Reading a minibinder's interface with a MarR-type protein

The surface this binder covers is mostly strand and loop, drawn from widely separated stretches of the target's chain. The target is an HTH marR-type domain-containing protein, and the binder is a 65-residue minibinder with two helices joined by a loop.

Target sequence: MSEGVYGEQATGRVTHSLLRLSTAMRSQAWEWAEGAGLTPTQGEILVLLMQRKGPMRLGEIARETALTAATTSDAVSTLEGKGLVEKRRALDDGRALAVRLTARGRTAAKRAAQWPDFLSKAVGTLRDDEQAMFYRTLLKTVRQLEVQGHIPAHRMCVTCSHFEPSKNPKKSLHRCALLDITMSDTDLRLDCSVHETADIATQKKTWKIFAQQA

Starting binder sequence: MSDEDVTDEDLRALREMAFEILDDVMAERQLDIADPDEAERRFQAAKRGAKAILRRARRIEDARR

This is the structural model for those sequences.
């Protein structure tokens, strides 16, 4: 693809690079699912459940995987028959069923989730400061997609009521008040099971402090 | 294992264990639980345990800098 003027092309170059990575990631994820003895759909569901770190309803699974309800239900039933997932009643609605991994399901999901190793090796060649900036800029990009409504909101530290961003613009010494720990940029979680969504005013205040750091 | 024998990989494993404890109890809370008071007690116990592990890891890390 032809490049053009670099000053206005930086956004385009980054976007095109992410598209190329997305294609490679999909291909690797499917290859590893087959190696784990799963269909691509089954592997995707197991990895999703592992990454979510909590139970998911069938509707949530279908939405996150862009599958029909029928396909999702069939795949989950097959996984349950293999002993890899279980259906349990949701606490807030005893008629609703949630899906979670079994111990065997977690093992299978870990095997299917080894597909990122090719990418981890490439990222690992970067200097530590490059990796930290890369993660920070990816986190900011993900957050913008959430705010714009293109992807579901994640349980990220940066939107958590316990999150205290570093006030020193040259150092990333954030804090989680719930656990009383200090966190660098690379310690910030994208999906935290103890996440409590901060009110909008707090999210805007903490984001302004966080996002303006160099 | 004594604090002196703890490697950087061991520190990473301790932190992972602390969050796994929290993840497990939170997953239980989202499922059908017959006793909400017991669920809250289990959460508070898990939080205390995770904090203790994370504080130990921080002390060991700080002592080496």
């Amino acid at each position: 693809m032809s490049e053009g003027v670099y000053g206005e092309q930086a956004t385009g170059r980054v976007t095109h690079s992410l598209l190329r990575l997305s294609t490679a990631m999909r291909s690797q994820a499917w290859e590893w699912a087959e190696g784990a003895g799963l269909t691509p759909t089954q592997g995707e569901i197991l990895v999703l459940l592992m990454q979510r770190k909590g139970p998911m309803r069938l509707g949530e699974i279908a939405r996150e995987t862009a599958l029909t309800a029928a396909t999702t239900s069939d795949a989950v039933s097959t996984l349950e028959g293999k002993g890899l997932v279980e259906k349990r009643r949701a606490l807030d609605d005893g008629r609703a069923l949630a899906v979670r991994l079994t111990a065997r399901g977690r093992t299978a999901a870990k095997r299917a989730a080894q597909w990122p190793d090719f990418l981890s090796k490439a990222v690992g060649t970067l200097r530590d400061d490059e990796q930290a900036m890369f993660y920070r800029t990816l986190l900011k990009t993900v957050r913008q997609l959430e705010v714009q409504g293109h992807i579901p909101a994640h349980r990220m530290c940066v939107t958590c009521s316990h999150f205290e961003p570093s006030k020193n613009p040259k150092k990333s010494l954030h804090r989680c008040a719930l656990l009383d720990i200090t966190m660098s940029d690379t310690d910030l979680r994208l999906d935290c099971s103890v996440h409590e969504t901060a009110d909008i005013a707090t999210q805007k205040k903490t984001w302004k402090i966080f996002a303006q750091q160099a | 294992m004594s604090d002196e024998d703890v490697t950087d990989e061991d520190l990473r494993a301790l932190r992972e264990m602390a969050f796994e404890i929290l993840d497990d109890v939170m997953a239980e809370r989202q499922l059908d639980i017959a006793d909400p008071d017991e669920a809250e007690r289990r959460f508070q116990a898990a939080k205390r345990g995770a904090k203790a592990i994370l504080r130990r890891a921080r002390r060991i890390e700080d002592a080496r800098r």

However believable they look, the structures and binding effects described here are all computed, and none is measured. Each mutant makes one change to the binder and is ranked against the working design, meaning the best so far, which at first is the starting sequence.

Q: In which direction does glutamine in place of Phe19, in the first helix, push predicted binding?

A: Steeply downward. The phenylalanine ring rests against the target's Leu179 and Arg189, and with glutamine there the binder cannot be placed reliably. A small polar amide is probably a poor substitute for that broad nonpolar face. Phe19 stays.

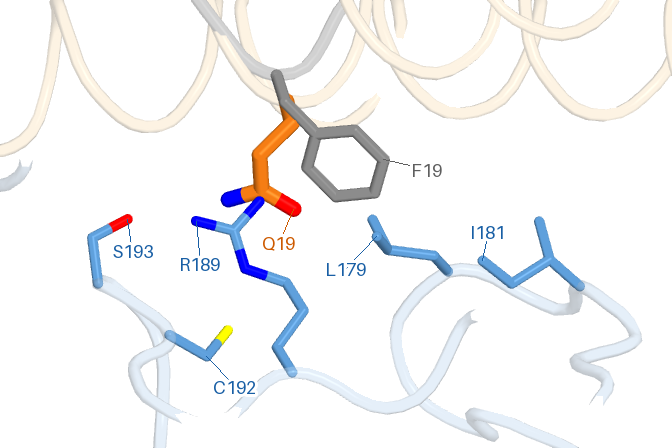
Glutamine (orange) in place of Phe19 (gray), with target residues including Leu179, Ile181 and Arg189 in blue. Each close-up shows one of several predicted models, with close polar atoms joined by dashes; the text follows the consensus of the predictions, so the two can differ.

Q: I'm tempted to drop proline in place of Asp23, a turn along that helix, from the panel. Would that mean missing a better binder?

A: No, drop it; predicted binding declines sharply. Aspartate lies against the target's Lys53, forms a salt bridge with its Arg189 and hydrogen bonds to its Ser193. The mutant has no dependable bound position. Proline removes the charge and lacks a backbone amide hydrogen, so it may also disturb the helix.

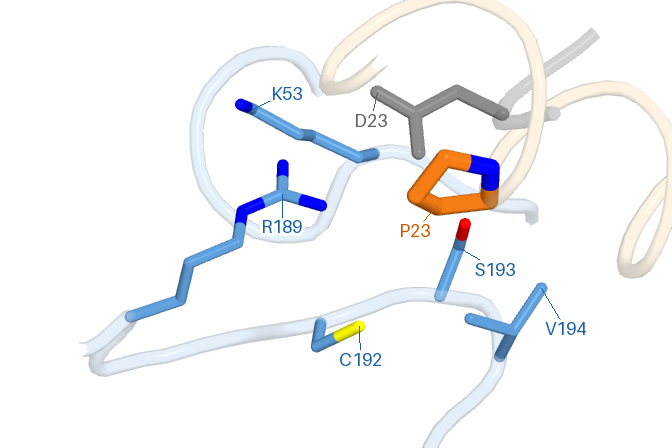
Proline in place of Asp23, overlaid on the earlier design's pose, with target Lys53, Arg189 and Ser193.

Q: Will lysine in place of Arg15, earlier in the first helix, let the binder engage the target more strongly?

A: Yes, more strongly, by prediction. Arginine has no lasting partner, whereas lysine makes a salt bridge with target Asp187, perhaps because its shorter reach suits the gap. Elsewhere, binder Ile33 meets target Leu91, binder Leu54 leaves target Leu179, and binder Arg58 moves its hydrogen bond from the target's Asp180 backbone to Thr182. Lys15 joins the working design.

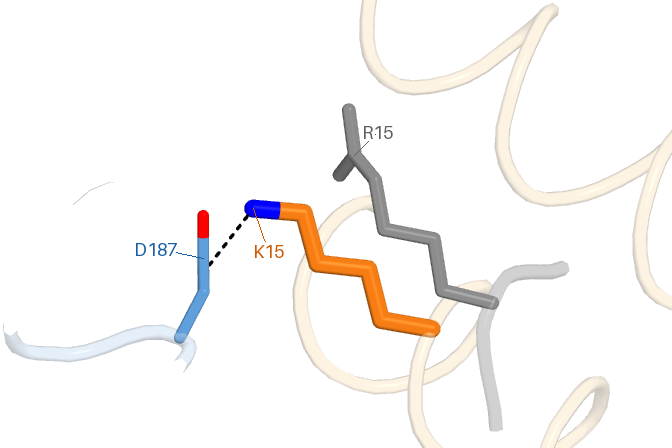
Lysine in place of Arg15, with target Asp187.

Q: Which way does glutamine in place of Leu22, in the first helix, move computed binding?

A: Far downward. Leucine sits against target Leu179, and the mutant yields no trustworthy arrangement of the complex. Burying an amide beside a leucine would cost hydrogen bonds to water with little in return, a likely reason for the loss. Leu22 stays.

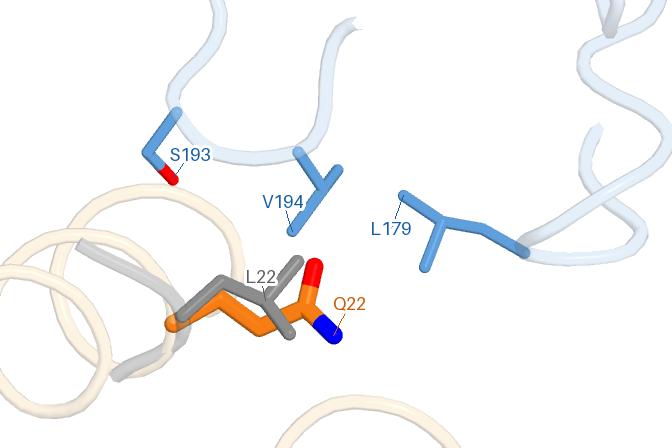
Glutamine in place of Leu22, with target Leu179, Ser193 and Val194.

Q: Suppose I skip leucine in place of Lys47, in the second helix. Do I miss a better binder?

A: Yes, keep it; it is predicted to bind better. Both side chains touch target Leu178, but leucine brings no charge to this nonpolar neighbour, which plausibly helps. Binder Leu54 also regains target Leu179, while binder Lys15 and Arg55 lose their salt bridges to target Asp187 and Asp180. Leu47 is carried forward.

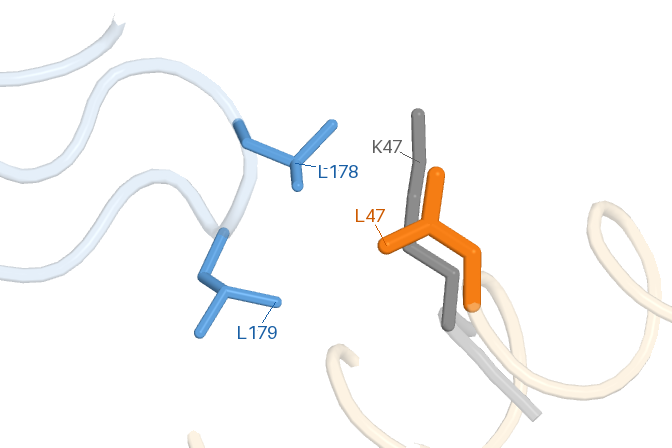
Leucine in place of Lys47, with target Leu178 and Leu179.

Q: Will phenylalanine in place of Asp23 give the binder a stronger hold?

A: No, the modelled hold is weaker. In the working design, aspartate touches target Lys53 and hydrogen bonds to target Ser193. Phenylalanine touches the target's Lys53 and Arg106 and has a backbone hydrogen bond with Ser193, while binder Glu16 pairs with target Arg189. These additions apparently fail to make up for the small acidic side chain, so Asp23 stays.

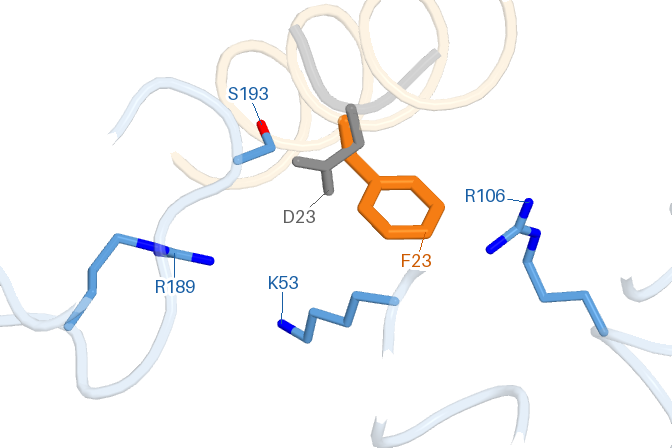
Phenylalanine in place of Asp23, with target Lys53, Arg106, Arg189 and Ser193.

Q: In which direction does glutamine in place of Arg58, late in the second helix, push predicted binding?

A: Upward. By this stage the arginine has no consistent contact with the target. Glutamine settles against the target's Ile181 and Thr182 and hydrogen bonds to both backbone and side chain of that threonine. An amide can donate and accept hydrogen bonds, which seems to suit this strand. The working design takes Gln58.

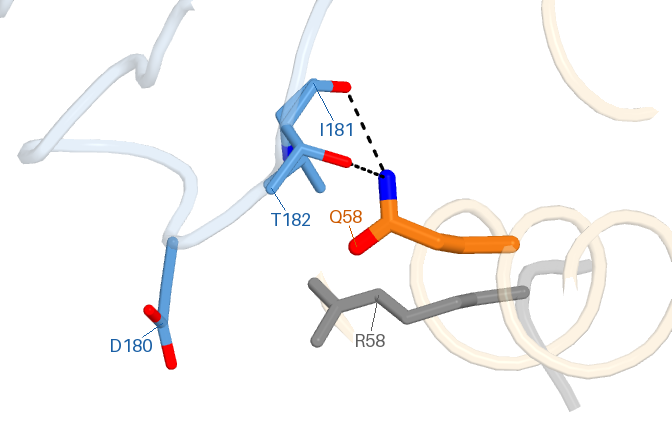
Glutamine in place of Arg58, with target Asp180, Ile181 and Thr182.

Q: I'm tempted to leave out glutamine in place of Arg55, a turn earlier. Would that cost me a better binder?

A: No, it is expected to bind about the same. Arginine only grazes target Asp180, while glutamine hydrogen bonds to its backbone and side chain. The new bonds may merely replace those made with water. Arg55 remains.

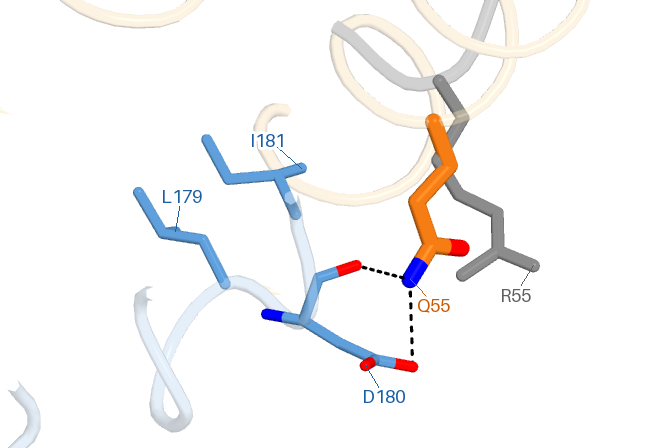
Glutamine in place of Arg55, with target Leu179, Asp180 and Ile181.

Q: Will isoleucine in place of Arg29, near the end of the first helix, let the binder engage more strongly?

A: Yes, more strongly in the prediction. Arginine skims target Leu91 and isoleucine has no regular partner, so contacts at this position do not explain the gain. The effect may be indirect: binder Ala27 now meets target Pro55, and target Arg88 gains a backbone hydrogen bond with binder Leu31 and a salt bridge with binder Asp32. Ile29 is carried forward.

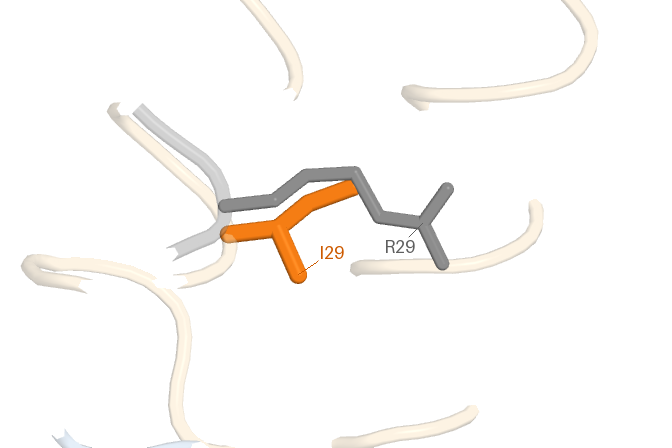
Isoleucine in place of Arg29, with no target residue near enough to draw.

Q: Where does histidine in place of Met26, in the first helix, send computed binding?

A: Downward. Methionine lies across the target's Ser193 and Val194, but histidine keeps only the serine. A rigid, more polar ring probably cannot follow the surface to the valine as a flexible nonpolar chain does. Met26 stays.

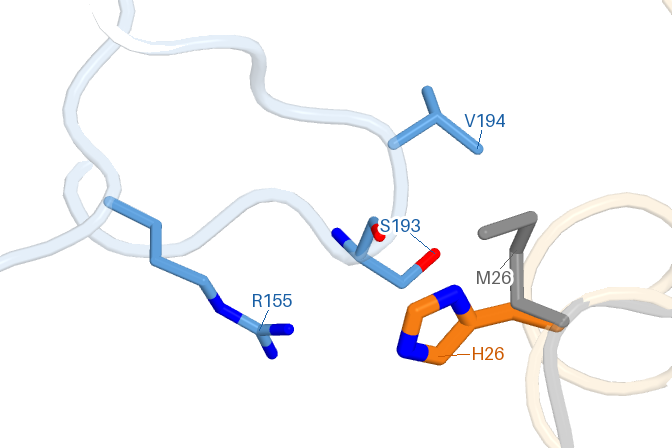
Histidine in place of Met26, with target Arg155, Ser193 and Val194.

Q: If I drop glycine in place of Gln30, near the end of that helix, am I missing a better binder?

A: No, drop it; predicted binding declines. Glutamine leans on target Pro55, and its backbone hydrogen bonds to that of target Leu91. Glycine merely brushes the target's Ala90 and Leu91. Binder Ala27 and Leu31 also lose target Pro55 and Arg88 respectively, although binder Asp23 regains target Lys53. Removing the side chain may loosen this whole helix end.

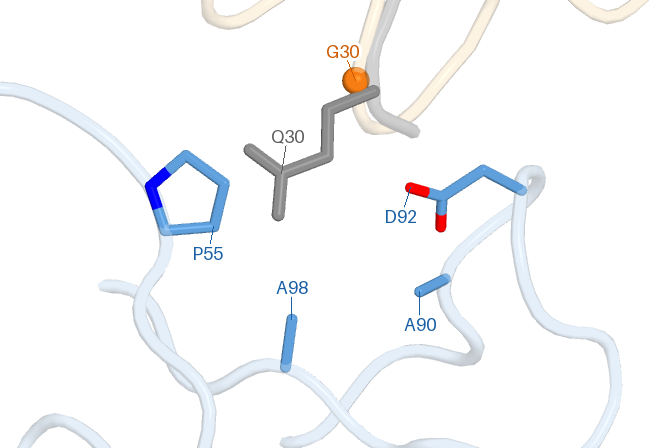
Glycine in place of Gln30, with target residues including Pro55 and Ala90.

Q: Will tryptophan in place of Ile33, in the binder's loop, strengthen engagement?

A: No, it is predicted to weaken it. Either residue makes only glancing contact with target Leu91. Meanwhile binder Ala27 parts from target Pro55, and binder Leu31 loses its hydrogen bond to target Arg88, suggesting that the bulk unsettles nearby contacts. Ile33 stays.

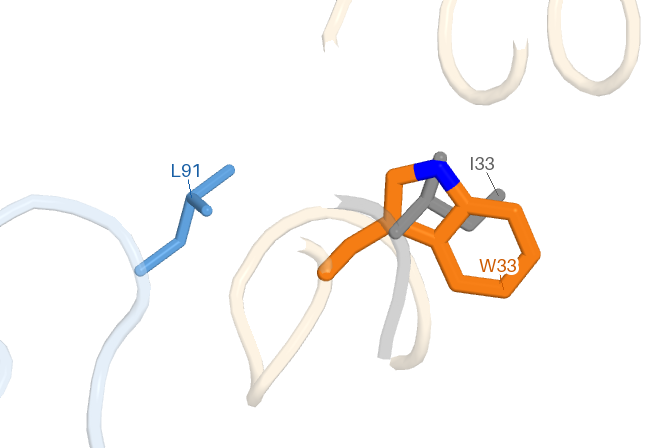
Tryptophan in place of Ile33, with target Leu91.

Q: In which direction does glutamine in place of Asp23 push modelled binding?

A: Downward. Aspartate hydrogen bonds to target Ser193, while glutamine touches the target's Lys53 and Ser193 without that bond. Like proline and phenylalanine, it removes a short acidic side chain from a neighbourhood with positive charges, which may be their shared drawback. Asp23 is retained.

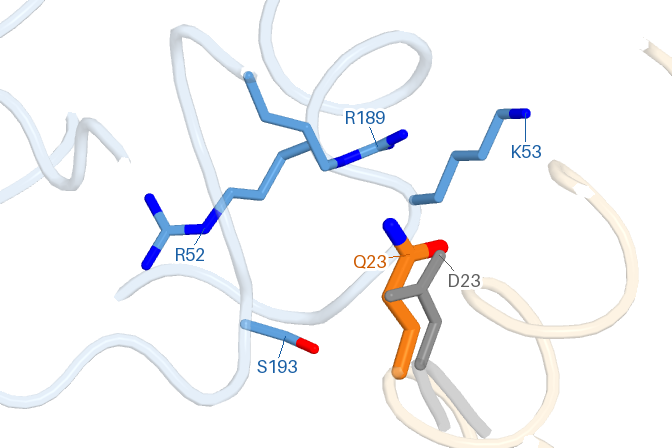
Glutamine in place of Asp23, with target Arg52, Lys53, Arg189 and Ser193.

Q: I'm tempted to drop leucine in place of Gln30. Would I miss a better binder?

A: No, computed binding is about the same. Leucine preserves the contact with target Pro55 and the backbone bond to target Leu91, and also reaches target Ala90. The glutamine's amide thus seems dispensable, but without a gain the working design is unchanged.

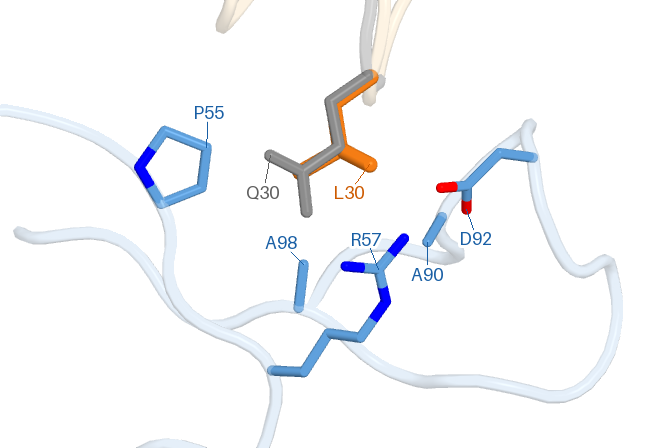
Leucine in place of Gln30, with target residues including Pro55, Arg57 and Ala90.

Q: Will glutamate in place of Gln30 let the binder engage the target more strongly?

A: No, about as strongly, by prediction. Glutamate keeps the same contacts with the target's Pro55 and Leu91 and adds a salt bridge to its Arg57. The cost of shedding water from the charges may cancel their attraction. Gln30 stays.

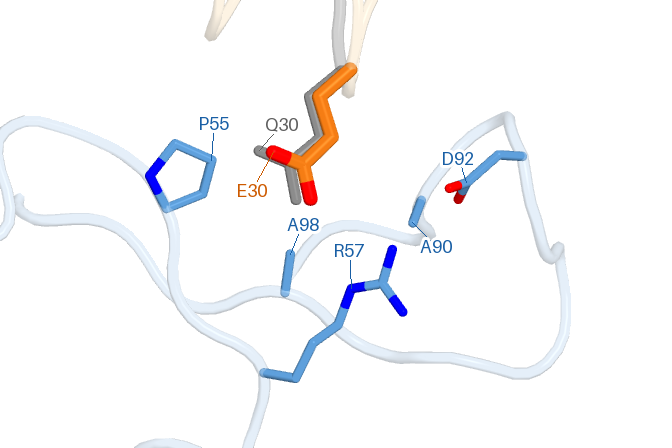
Glutamate in place of Gln30, with target residues including Pro55 and Arg57.

Q: Which way does tyrosine in place of Lys15 move predicted binding?

A: Nowhere much; it stays put. Lysine now only skims target Asp187, and tyrosine finds no stable partner. With the earlier salt bridge already gone, there is probably little to lose. Lys15 remains.

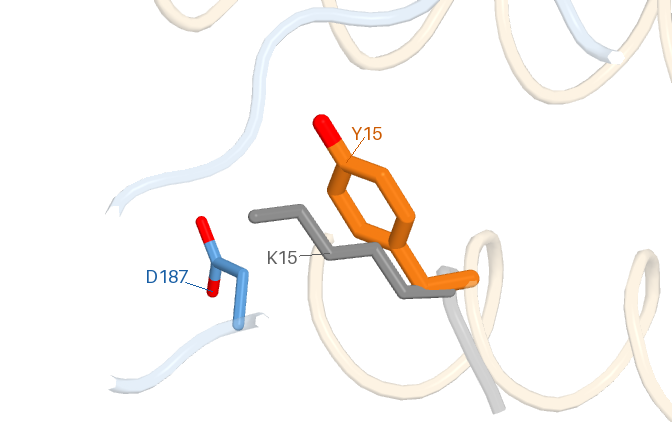
Tyrosine in place of Lys15, with target Asp187.

Q: Suppose I omit valine in place of Ala34, in the loop. Does a better binder slip past?

A: No, drop it; predicted binding falls a long way. Both residues scarcely reach target Leu91. Binder Ala27 loses target Pro55 and binder Leu31 loses its bond to target Arg88, while binder Asp23 picks up target Lys53. These shifts hardly explain so large a fall; possibly the branched valine strains the loop.

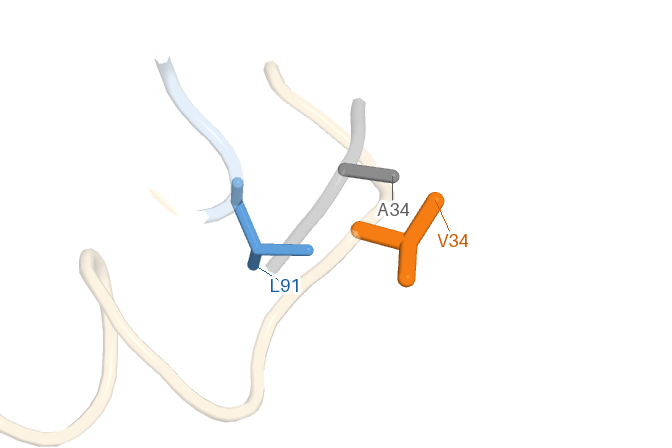
Valine in place of Ala34, with target Leu91.

Q: Will glutamate in place of Leu22 let the binder hold on more strongly?

A: No, far less strongly, as modelled. Leucine here contacts the target's Leu179 and Val194, and glutamate retains only the valine. A restored salt bridge between binder Lys15 and target Asp187 does not compensate. Together with the glutamine mutant, this suggests that the spot needs a nonpolar side chain. Leu22 stays.

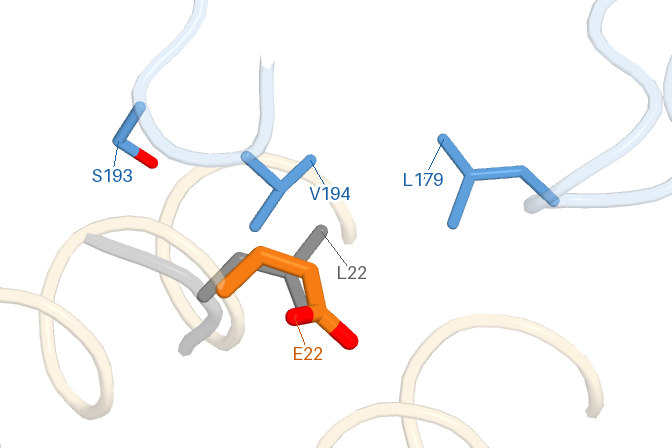
Glutamate in place of Leu22, with target Leu179, Ser193 and Val194.

The best design of the series carries Lys15, Ile29, Leu47 and Gln58. Its predicted binding ranks far above that of the start, and its interface is modelled with confidence.

Final binder sequence: MSDEDVTDEDLRALKEMAFEILDDVMAEIQLDIADPDEAERRFQAALRGAKAILRRAQRIEDARR

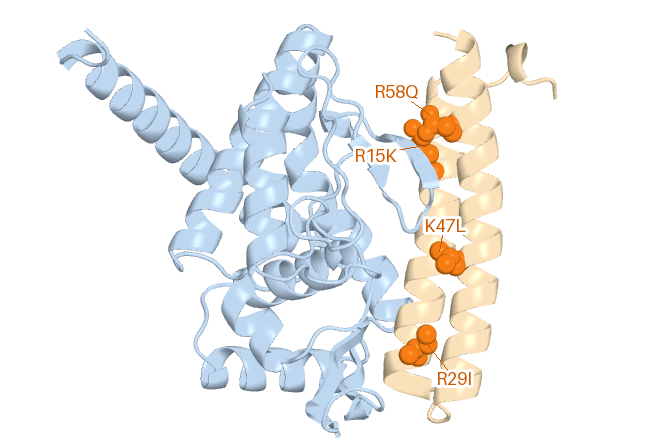
The final complex, with the target pale blue, the binder pale orange and side chains that differ from the start as orange spheres.

For this target, the predictions favor a nonpolar core covering its Leu178, Leu179, Ile181 and Val194. On the binder, that means an aromatic ring at 19, leucines at 22 and 47, and a flexible methionine at 26. Binder Phe43, Lys51 and Leu54 share this surface, though no mutant tests them. Around the core, the favored polar residues are aspartate at 23, facing target Ser193, and glutamine at 58, facing target Thr182.

The end of the first helix forms another patch, with binder positions 27 and 30 to 32 against the target's Pro55, Arg88, Leu91 and Arg100. There the predictions favor isoleucine over arginine at 29, and a side chain at 30 that reaches the proline, whether glutamine, leucine or glutamate. They argue against polar replacements at binder positions 19, 22 and 26, giving up the aspartate at 23, glycine at 30, and extra bulk at 33 or 34. An added hydrogen bond or salt bridge, as at 55 or 30, does not by itself promise stronger predicted binding.